Designing an antibody Fv against a DUF2787 domain-containing protein

The target, a DUF2787 domain-containing protein from an unclassified Pseudoalteromonas: MNIIKPTYLTVSDDLLAIIRKLVVDIIKPTDKCINLSFQDTDYSYEKGGFHPVFINLEKTEDNWRLITFTDCHAINHEGELRQEIDLNFKTGEVYLLGCGLLKNDAAQSLCELAITNFTTYFEMDVYIITVDAN

The starting heavy (HC) and light (LC) chains, each numbered sequentially: VH: QVQLVQSGAEVKKPGASVKVSCKASGYTSDKYIIVWVRQAPGQGLEWMGDLFNKKGKTFYSENFKGRVTMTRDTSTSTVYMELSSLRSEDTAVYYCARTAGLFSENEHWGQGTLVTVSS VL: DIQMTQSPSSLSASVGDRVTITCQASQDVLFAVSWYQQKPGKAPKLLIYYAFKLKDGVPSRFSGSGSGQDYTLTISSLQPEDFATYYCLQDLKFQRTFGQGTKLEIK

Here is the predicted structure of the unmutated complex.
């Protein structure tokens, strides 16, 4: 599996290695999209916990590309989620709730923070992971 | 409700070690971070280290590396901080705090443990 | 090692005043800044995280701002219960550094 490094935001090799490890035995030649979900089953609005993370990839000309990385938080007791941080690898825009869209160096800074935290939490085995390829 | 209960005050001599406990109670996940912070009398807050409870991974402040060890007992939901080679400047209130990440909205603090180091 | 230089170290102000406390990091800390309030004999209380995000239950007179190396806590109209010591904290890459603290005294 080949994942093209994003152009507009620099991502760590650790992130790419995690994605490859999770999907290599699942994807089929006909698959065009991958959706990964990383969830702490003990996370709730009341108790806190590790925020859910969602990662999307798309296939273009036999190469896979990161599309989004989204960190969410619960907004109510029913578990409704809202984006806290959204990394858009197609545009290089980074959303932070309450701040809006960040660009350039600020976007890269938050991207680095979000990915570093995620890869550390992944290594700490805090997530239940779902992979959907189609 | 999550509560963090720390062990009681201790008096130690220079050169000894102290081991402070921090017990989580209530409906708690095993997926959390325990942060240790101390505060000497009349001084500011000083970070000592983090322990990721699930796998026991630790991150220590360079100021305490070599003297601090953080461990956990998963069967009792208890985390420990041991500080060795005590000196008088180690006299402080030691706090544990529970968080679930860098940006945790729901952090909880223990009541603090006074450790007095005197000859 | 990332240092946080907090200023001022102490401040006297009257009820109703606007109060500003600053922290300067020794390098870009990527919005990984929190602000804490501590009253005598009590554990610290989280006010603000992600540099500007107000924790639930914290009065709206508290606000945070900044980016890169420079971060600010503002109390827009000081109240008697705001008499406390305030700390910034950076926690980039799982290394944490508190500022030295600012003791806020009410005149």
């Amino acid at each position: 599996m080949n994942i093209i490094k994003p152009t507009y935001l620099t991502v760590s090799d650790d992130l790419l290695a995690i994605i490859r490890k999770l999907v290599v035995d699942i994807i089929k030649p006909t698959d065009k999209c991958i959706n990964l979900s990383f969830q702490d089953t003990d996370y709730s609005y009341e108790k806190g916990g590790f925020h859910p993370v969602f990662i999307n990839l798309e296939k273009t000309e036999d190469n896979w590309r990161l599309i989004t990385f989204t960190d969410c938080h619960a907004i109510n007791h029913e578990g409704e989620l809202r984006q806290e941080i959204d990394l858009n690898f197609k545009t290089g825009e980074v959303y932070l709730l309450g701040c809006g869209l960040l660009k350039n160096d600020a976007a890269q800074s938050l991207c680095e923070l979000a990915i570093t935290n995620f890869t550390t939490y992944f290594e700490m085995d805090v997530y239940i992971i779902t992979v959907d390829a189609n | 409700q999550v509560q963090l209960v720390q062990s009681g005050a201790e008096v130690k001599k220079p050169g000894a070690s102290v081991k402070v406990s921090c017990k989580a109670s209530g409906y708690t996940s095993d997926k959390y971070i325990i942060v240790w912070v101390r505060q000497a009398p009349g001084q500011g807050l000083e970070w000592m280290g983090d322990l990721f409870n699930k796998k026991g991974k630790t991150f220590y402040s360079e100021n305490f590396k070599g003297r601090v060890t953080m461990t956990r007992d998963t069967s009792t939901s208890t985390v420990y901080m041991e500080l060795s080679s005590l000196r008088s400047e180690d006299t402080a209130v030691y706090y544990c705090a529970r968080t679930a990440g860098l940006f945790s909205e729901n952090e909880h603090w223990g009541q603090g443990t006074l450790v007095t180091v005197s000859s | 090692d990332i240092q946080m230089t907090q200023s001022p170290s102490s401040l006297s102000a009257s009820v109703g005043d606007r109060v500003t406390i600053t922290c300067q990091a020794s390098q870009d800390v990527l919005f990984a800044v929190s602000w804490y309030q501590q009253k005598p004999g009590k554990a610290p209380k989280l006010l603000i995280y992600y540099a500007f995000k107000l924790k639930d239950g914290v009065p709206s007179r508290f606000s945070g701002s900044g980016s890169g190396q420079d971060y600010t806590l503002t109390i827009s109209s000081l109240q008697p219960e705001d008499f406390a010591t305030y700390y910034c904290l950076q926690d980039l890459k799982f290394q944490r550094t508190f500022g030295q603290g600012t003791k806020l005294e009410i005149k």

All structures and binding effects here come from computation, not experiment.

Round 1. LC D28 hydrogen-bonds to the target's S109, and LC F52 rests on its L96, G98 and C99 (residues without a chain label are the target's). Does LC D28N + LC F52L make this Fv a weaker binder?

Result: No, a stronger one by prediction, and it becomes the incumbent, the design to beat. The asparagine only grazes S109, the leucine keeps L96 and C99, and LC Y49 gains a hydrogen bond to E84. The smaller ring-free side chain may help its neighbours settle, but neither mutation can be credited alone.

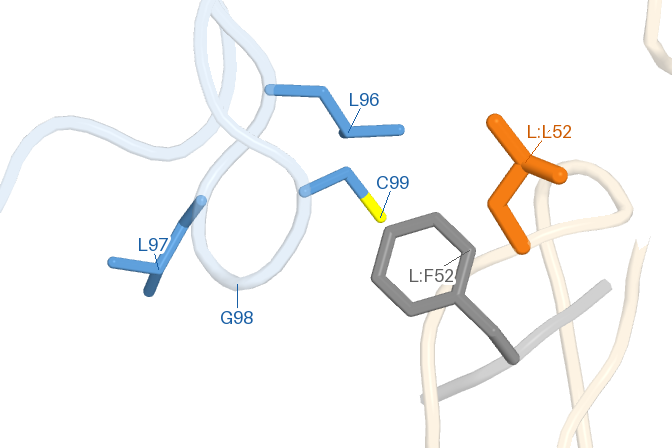
LC F52L near target L96 to C99, with the old side chain gray, the new one orange and the target's residues blue. The close-ups each come from a single predicted structure, whose polar contacts are dashed; some don't hold up in repeat predictions, and the text doesn't count them.

Round 2. HC K54 touches D125, LC L30 lies against S109 and E112, and LC Y49 bonds to E84. Does HC K54Y + LC L30Q + LC Y49S raise binding?

Result: It doesn't; predicted binding falls. The new tyrosine adds V126, but the glutamine makes only faint contact and the serine misses E84. HC S29 and HC K31 also lose their polar links to D42, and these losses probably outweigh the gain.

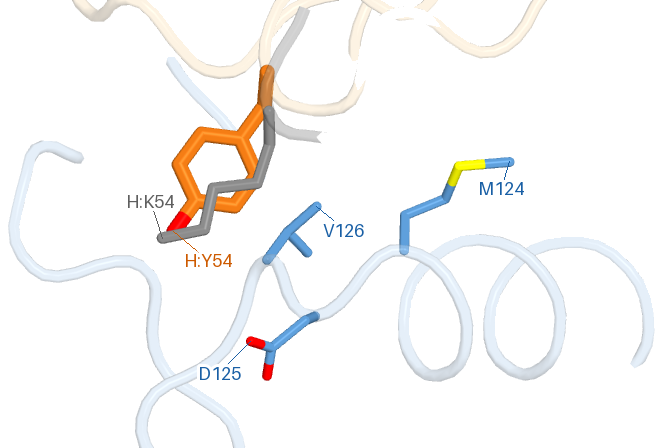
HC K54Y beside target M124, D125 and V126.

Round 3. HC S29 hydrogen-bonds to D42, HC K55 to the backbone of E123, and LC Y49 to E84. Could HC S29N + HC K55F + LC Y49L cost the binder some grip?

Result: Yes, the modelled grip loosens sharply. The asparagine still touches D42 and the phenylalanine M124 and D125, but the hydrogen bonds vanish at every mutated site. Mere contact seems a poor substitute along these polar edges.

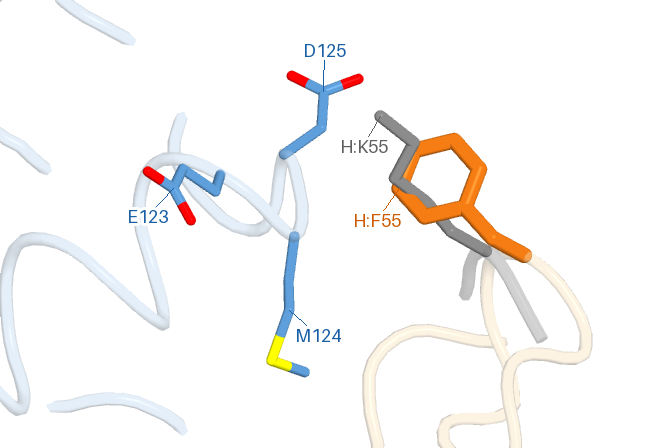
HC K55F beside target E123, M124 and D125.

Round 4. HC E105 hydrogen-bonds to Y43 and H51, though it lies near the like-charged E84. LC N28 grazes S109, and LC Y49 bonds to E84. Does HC E105N + LC N28D + LC Y49D weaken the binder?

Result: Yes, it is predicted to be weaker. The restored aspartate still only grazes S109, and the other new residues, both shorter than before, find no stable partner. Lost reach likely costs more than easing the repulsion returns.

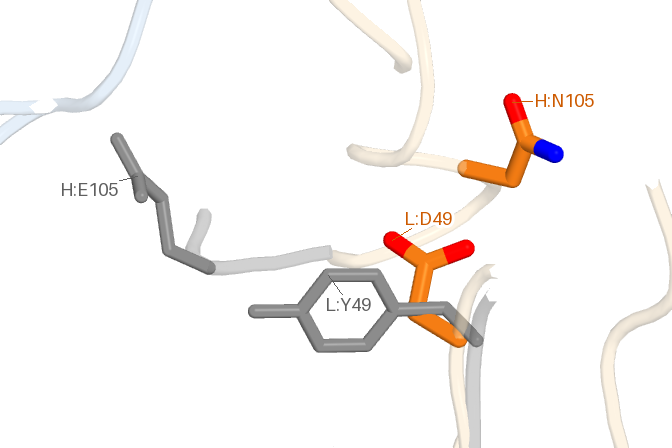
HC E105N + LC Y49D, with the old binder laid onto the new pose and no target residue close enough to draw.

Round 5. HC F52 covers T120, Y121 and M124, HC G101 skims Y121, and LC Y50 nestles among I85, L96, L110 and L113. Will HC F52Y + HC G101S + LC Y50N improve binding?

Result: It won't; computed binding drops steeply. The new tyrosine bonds to the M124 backbone but gives up T120 and Y121, and the serine touches little. The asparagine abandons the hydrophobic patch that the LC Y50 ring covered, plausibly a major loss.

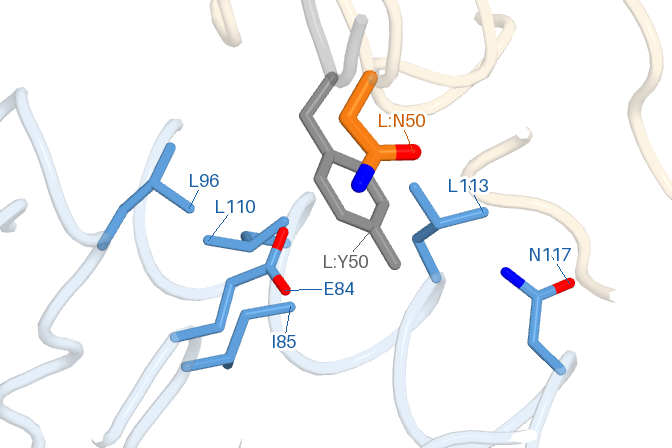
LC Y50N with target E84, I85, L96, L110 and L113.

Round 6. HC Y27 leans on K47, and HC I33 on F50. Could HC Y27L + HC I33F loosen the hold?

Result: No, the predicted hold stays about the same, and the incumbent remains. The leucine loses K47, while the phenylalanine keeps F50 and adds M124. Gains and losses may cancel.

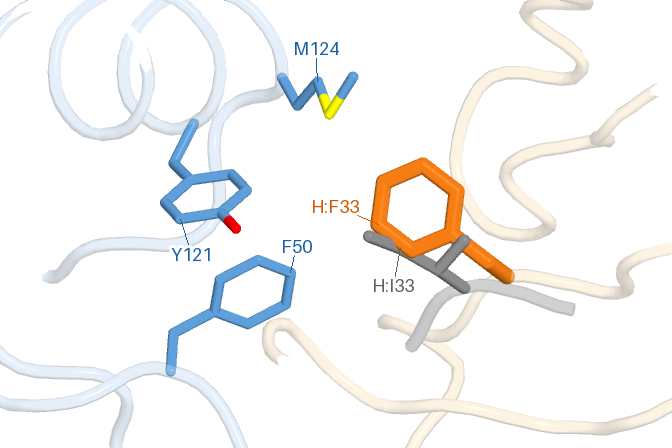
HC I33F among target F50, Y121 and M124.

Round 7. HC S29 bonds to D42, LC Y50 fills the hydrophobic patch, and LC L52 meets L96 and C99. Is the binder weaker with HC S29L + LC Y50S + LC L52M?

Result: Yes, weaker in the model. The leucine loses D42, the serine merely brushes E84, and the methionine trades L96 for G98. The missing hydrogen bond and uncovered patch are likely causes.

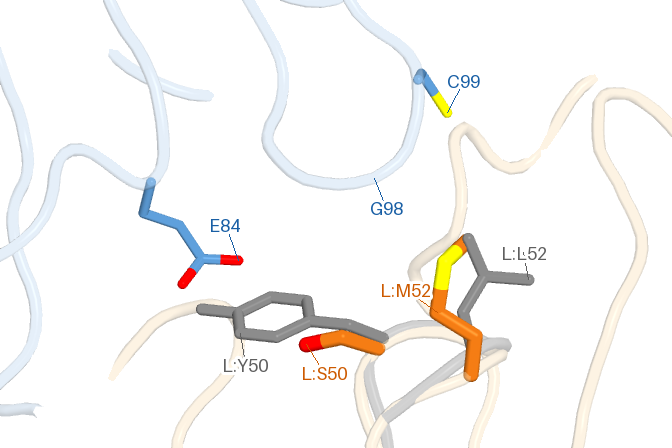
LC Y50S + LC L52M near target E84, G98 and C99, with the old binder laid onto the new pose.

Round 8. HC K54 touches D125, HC L102 skims Y121, and HC F103 has no lasting contact. Does HC K54R + HC L102F + HC F103G raise binding?

Result: It does, by prediction, and this becomes the incumbent. The arginine forms a salt bridge with D125, bonds to its backbone and touches V126, as suits a long side chain rich in hydrogen-bond donors. The other new residues touch only lightly, but may reshape their loop, since HC N106 now bonds to the G49 backbone. The credit cannot be divided.

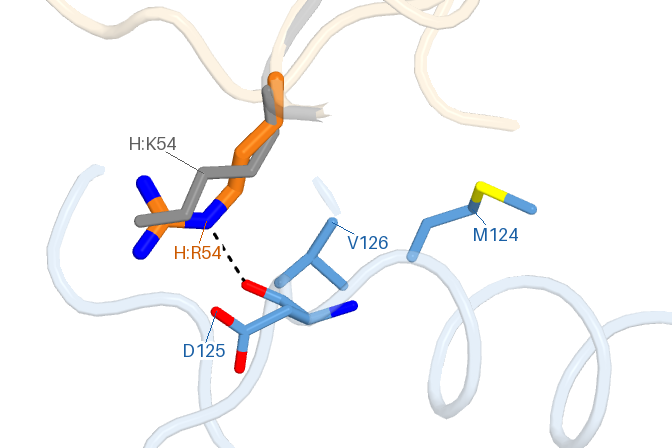
HC K54R beside target M124, D125 and V126.

Round 9. HC K31 forms salt bridges with D40 and D42 and bonds to T41. HC K57 touches M124, and HC N106 bonds to G49. Could HC K31Y + HC K57S + HC N106H cost some grip?

Result: Yes, much of the predicted grip goes. The tyrosine lies against D40 and F50, the serine loses M124, and the histidine bonds to the Y45 backbone instead. The acidic loop probably misses the lysine's positive charge.

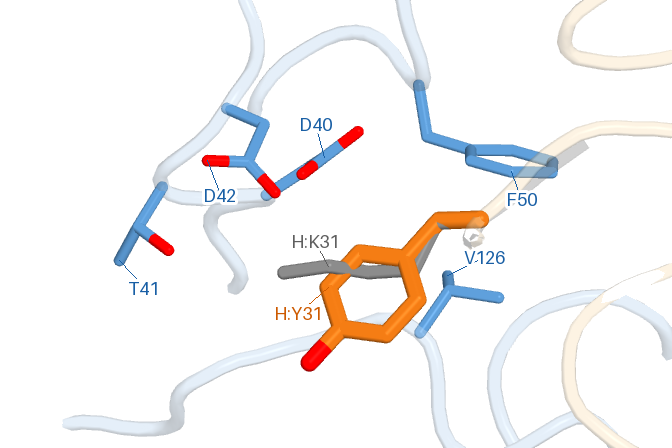
HC K31Y with target D40, T41, D42, F50 and V126.

Round 10. HC K31 pairs with D40 and D42, while HC Y32 just reaches F50. Does HC K31T + HC Y32V make a weaker binder?

Result: Yes, binding is expected to weaken. The threonine hydrogen-bonds to D40 but cannot form salt bridges, and the valine skims F50 as its predecessor did. Lost charge is again the likely explanation.

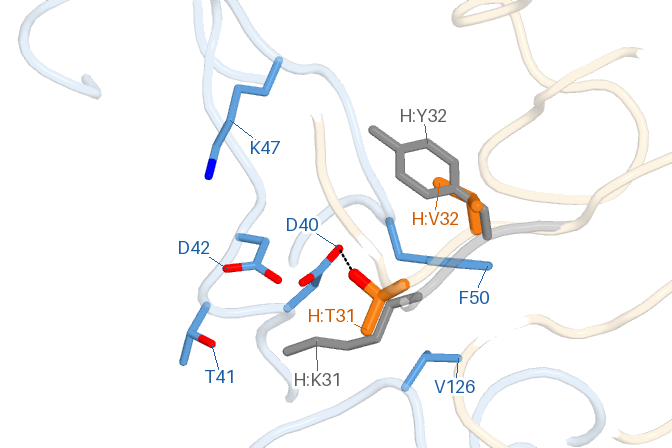
HC K31T + HC Y32V near target D40, T41, D42 and F50.

Round 11. LC F31 lies along A106, S109 and L110, and LC F94 against T120. Will LC F31Y + LC F94Y strengthen binding?

Result: It won't; computed binding is about flat, so the incumbent stays. Both rings keep their partners, and the added hydroxyls find no hydrogen bond to the target.

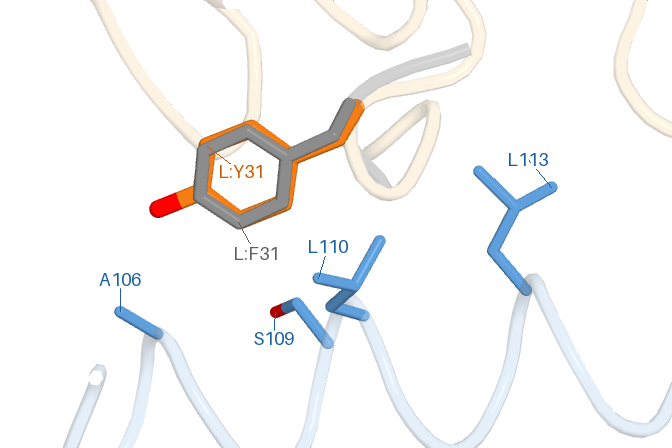
LC F31Y along target A106, S109, L110 and L113.

Round 12. LC F31 and LC Y50 both touch L110, the latter from within the hydrophobic patch, and LC K93 touches T116. Could LC F31L + LC Y50R + LC K93N loosen the grip?

Result: Yes, the modelled grip loosens greatly. The binder shifts, the leucine moves to L96, G98 and C99, and the asparagine only brushes L113. The arginine forms a salt bridge with E84, which apparently cannot repay the lost ring contacts.

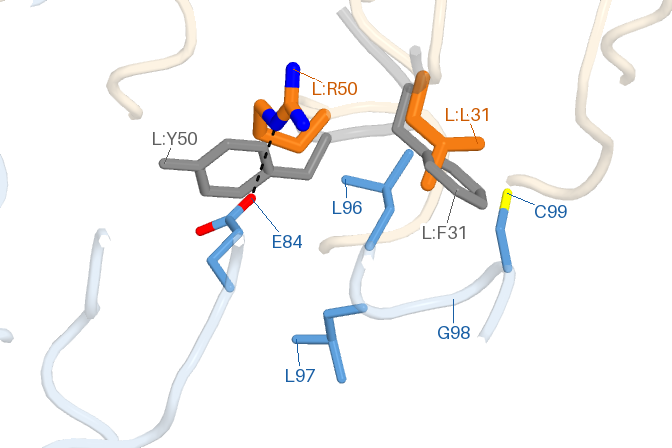
LC F31L + LC Y50R near target E84 and L96 to C99, with the old binder laid onto the new pose.

Round 13. LC L30 meets S109 and E112, and LC Y50 occupies its patch. Does LC L30A + LC Y50S weaken the binder?

Result: Yes, it is predicted to be far weaker. The alanine touches S109 and L113, but the serine leaves the patch. The binder shifts and loses heavy-chain contacts with K47 and E123, suggesting that these larger side chains help position the whole Fv.

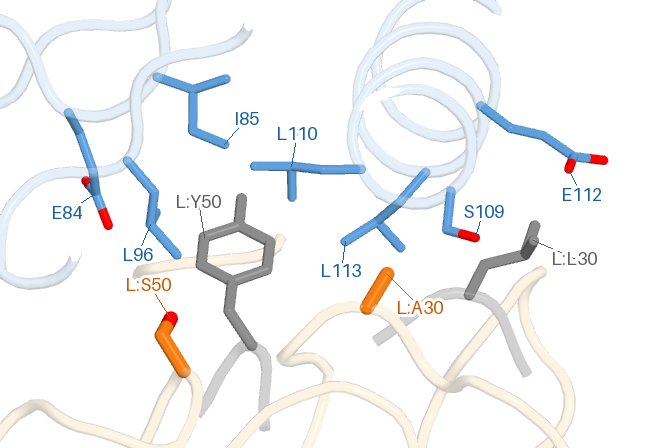
LC L30A + LC Y50S with target I85, L96, S109, L110, E112 and L113.

Round 14. HC F52 covers T120 and M124, and HC E105 bonds to Y43 and H51. Does HC F52G + HC E105G raise binding?

Result: It doesn't; predicted binding falls a long way. Neither glycine holds the target, and the binder slides, breaking the bond from HC S29 to D42. The missing side chains probably served as anchors.

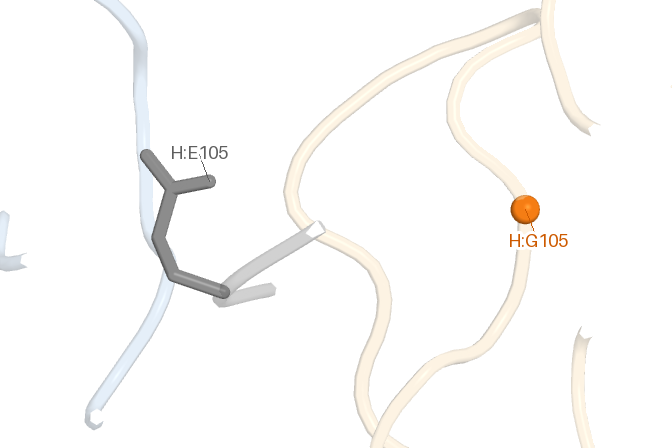
HC E105G, with the old binder laid onto the new pose and no target residue close enough to draw.

Round 15. HC N106 bonds to the G49 backbone, and LC L30 meets S109 and E112. Could HC N106E + LC L30Y cost some grip?

Result: Yes, the computed grip is much looser. The glutamate touches G48 without that bond, the tyrosine keeps only S109, and HC E105 loses its bond to Y43. Adjacent negative charges may unsettle this heavy-chain loop.

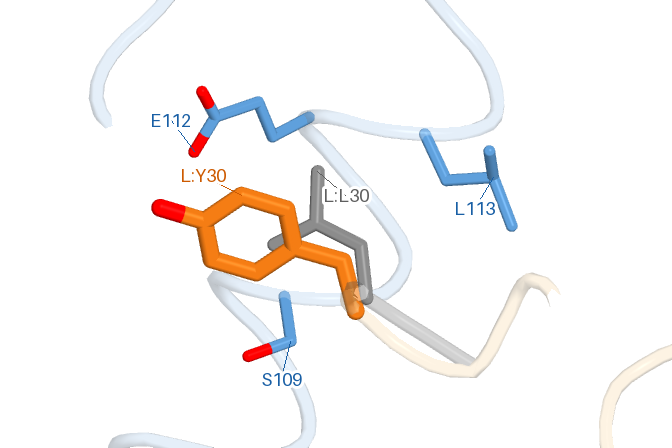
LC L30Y beside target S109, E112 and L113.

Round 16. HC F52 covers T120 and M124, HC G101 skims F50 and Y121, and LC Y50 fills the hydrophobic patch. Does HC F52W + HC G101A + LC Y50E make a weaker binder?

Result: Yes, far weaker by prediction. The tryptophan adds E123 and the alanine sits more firmly on F50 and Y121. The glutamate, however, leaves the patch and approaches the like-charged E84, which likely overwhelms those gains.

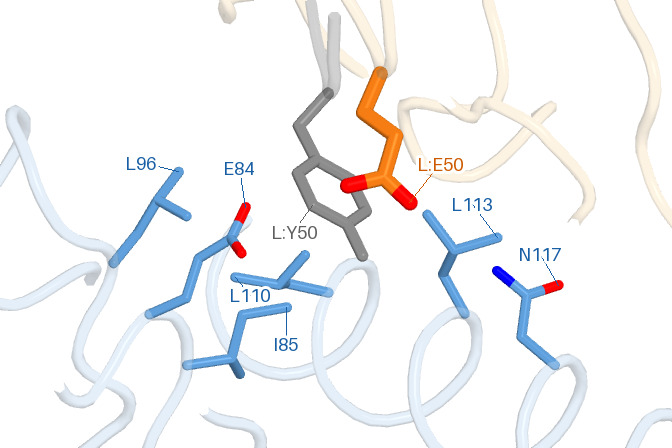
LC Y50E with target E84, I85, L96, L110 and L113.

The best design is the incumbent from round 8, carrying LC D28N + LC F52L + HC K54R + HC L102F + HC F103G. It is predicted to bind far better than the start, with a confidently modelled interface.

Its sequence: VH: QVQLVQSGAEVKKPGASVKVSCKASGYTSDKYIIVWVRQAPGQGLEWMGDLFNRKGKTFYSENFKGRVTMTRDTSTSTVYMELSSLRSEDTAVYYCARTAGFGSENEHWGQGTLVTVSS VL: DIQMTQSPSSLSASVGDRVTITCQASQNVLFAVSWYQQKPGKAPKLLIYYALKLKDGVPSRFSGSGSGQDYTLTISSLQPEDFATYYCLQDLKFQRTFGQGTKLEIK

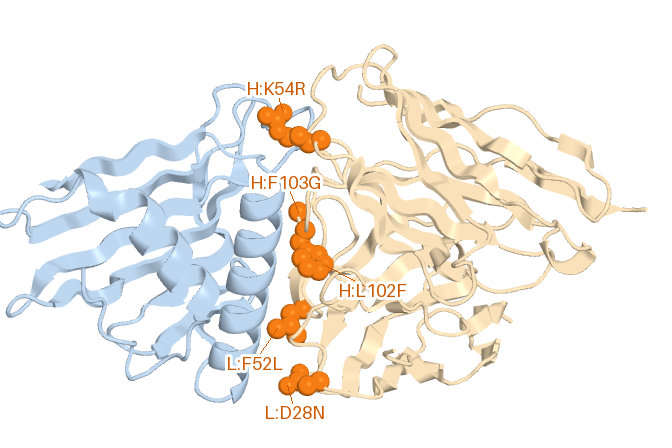
The final complex, with the target pale blue, the binder pale orange and side chains that differ from the start as orange spheres.

What does this target want? Because mutations came in groups, each preference is an inference. The predictions favor positive side chains at its acidic loops: HC K31 for D40 and D42, and HC R54 for D125. They favor rings on its hydrophobic surfaces: LC Y50 among I85, L96, L110 and L113, HC F52 on T120 and M124, and phenylalanine or tyrosine at LC positions 31 and 94. Leucine suits LC positions 30 and 52.

They also favor keeping the hydrogen bonds from HC S29 to D42, HC K55 to E123, HC E105 to Y43 and H51, HC N106 to G49, and LC Y49 to E84. The changes to avoid are removing the charge of HC K31, shortening side chains that must reach a polar partner, and replacing LC Y50 with something small or charged, which accompanied weaker predicted binding every time.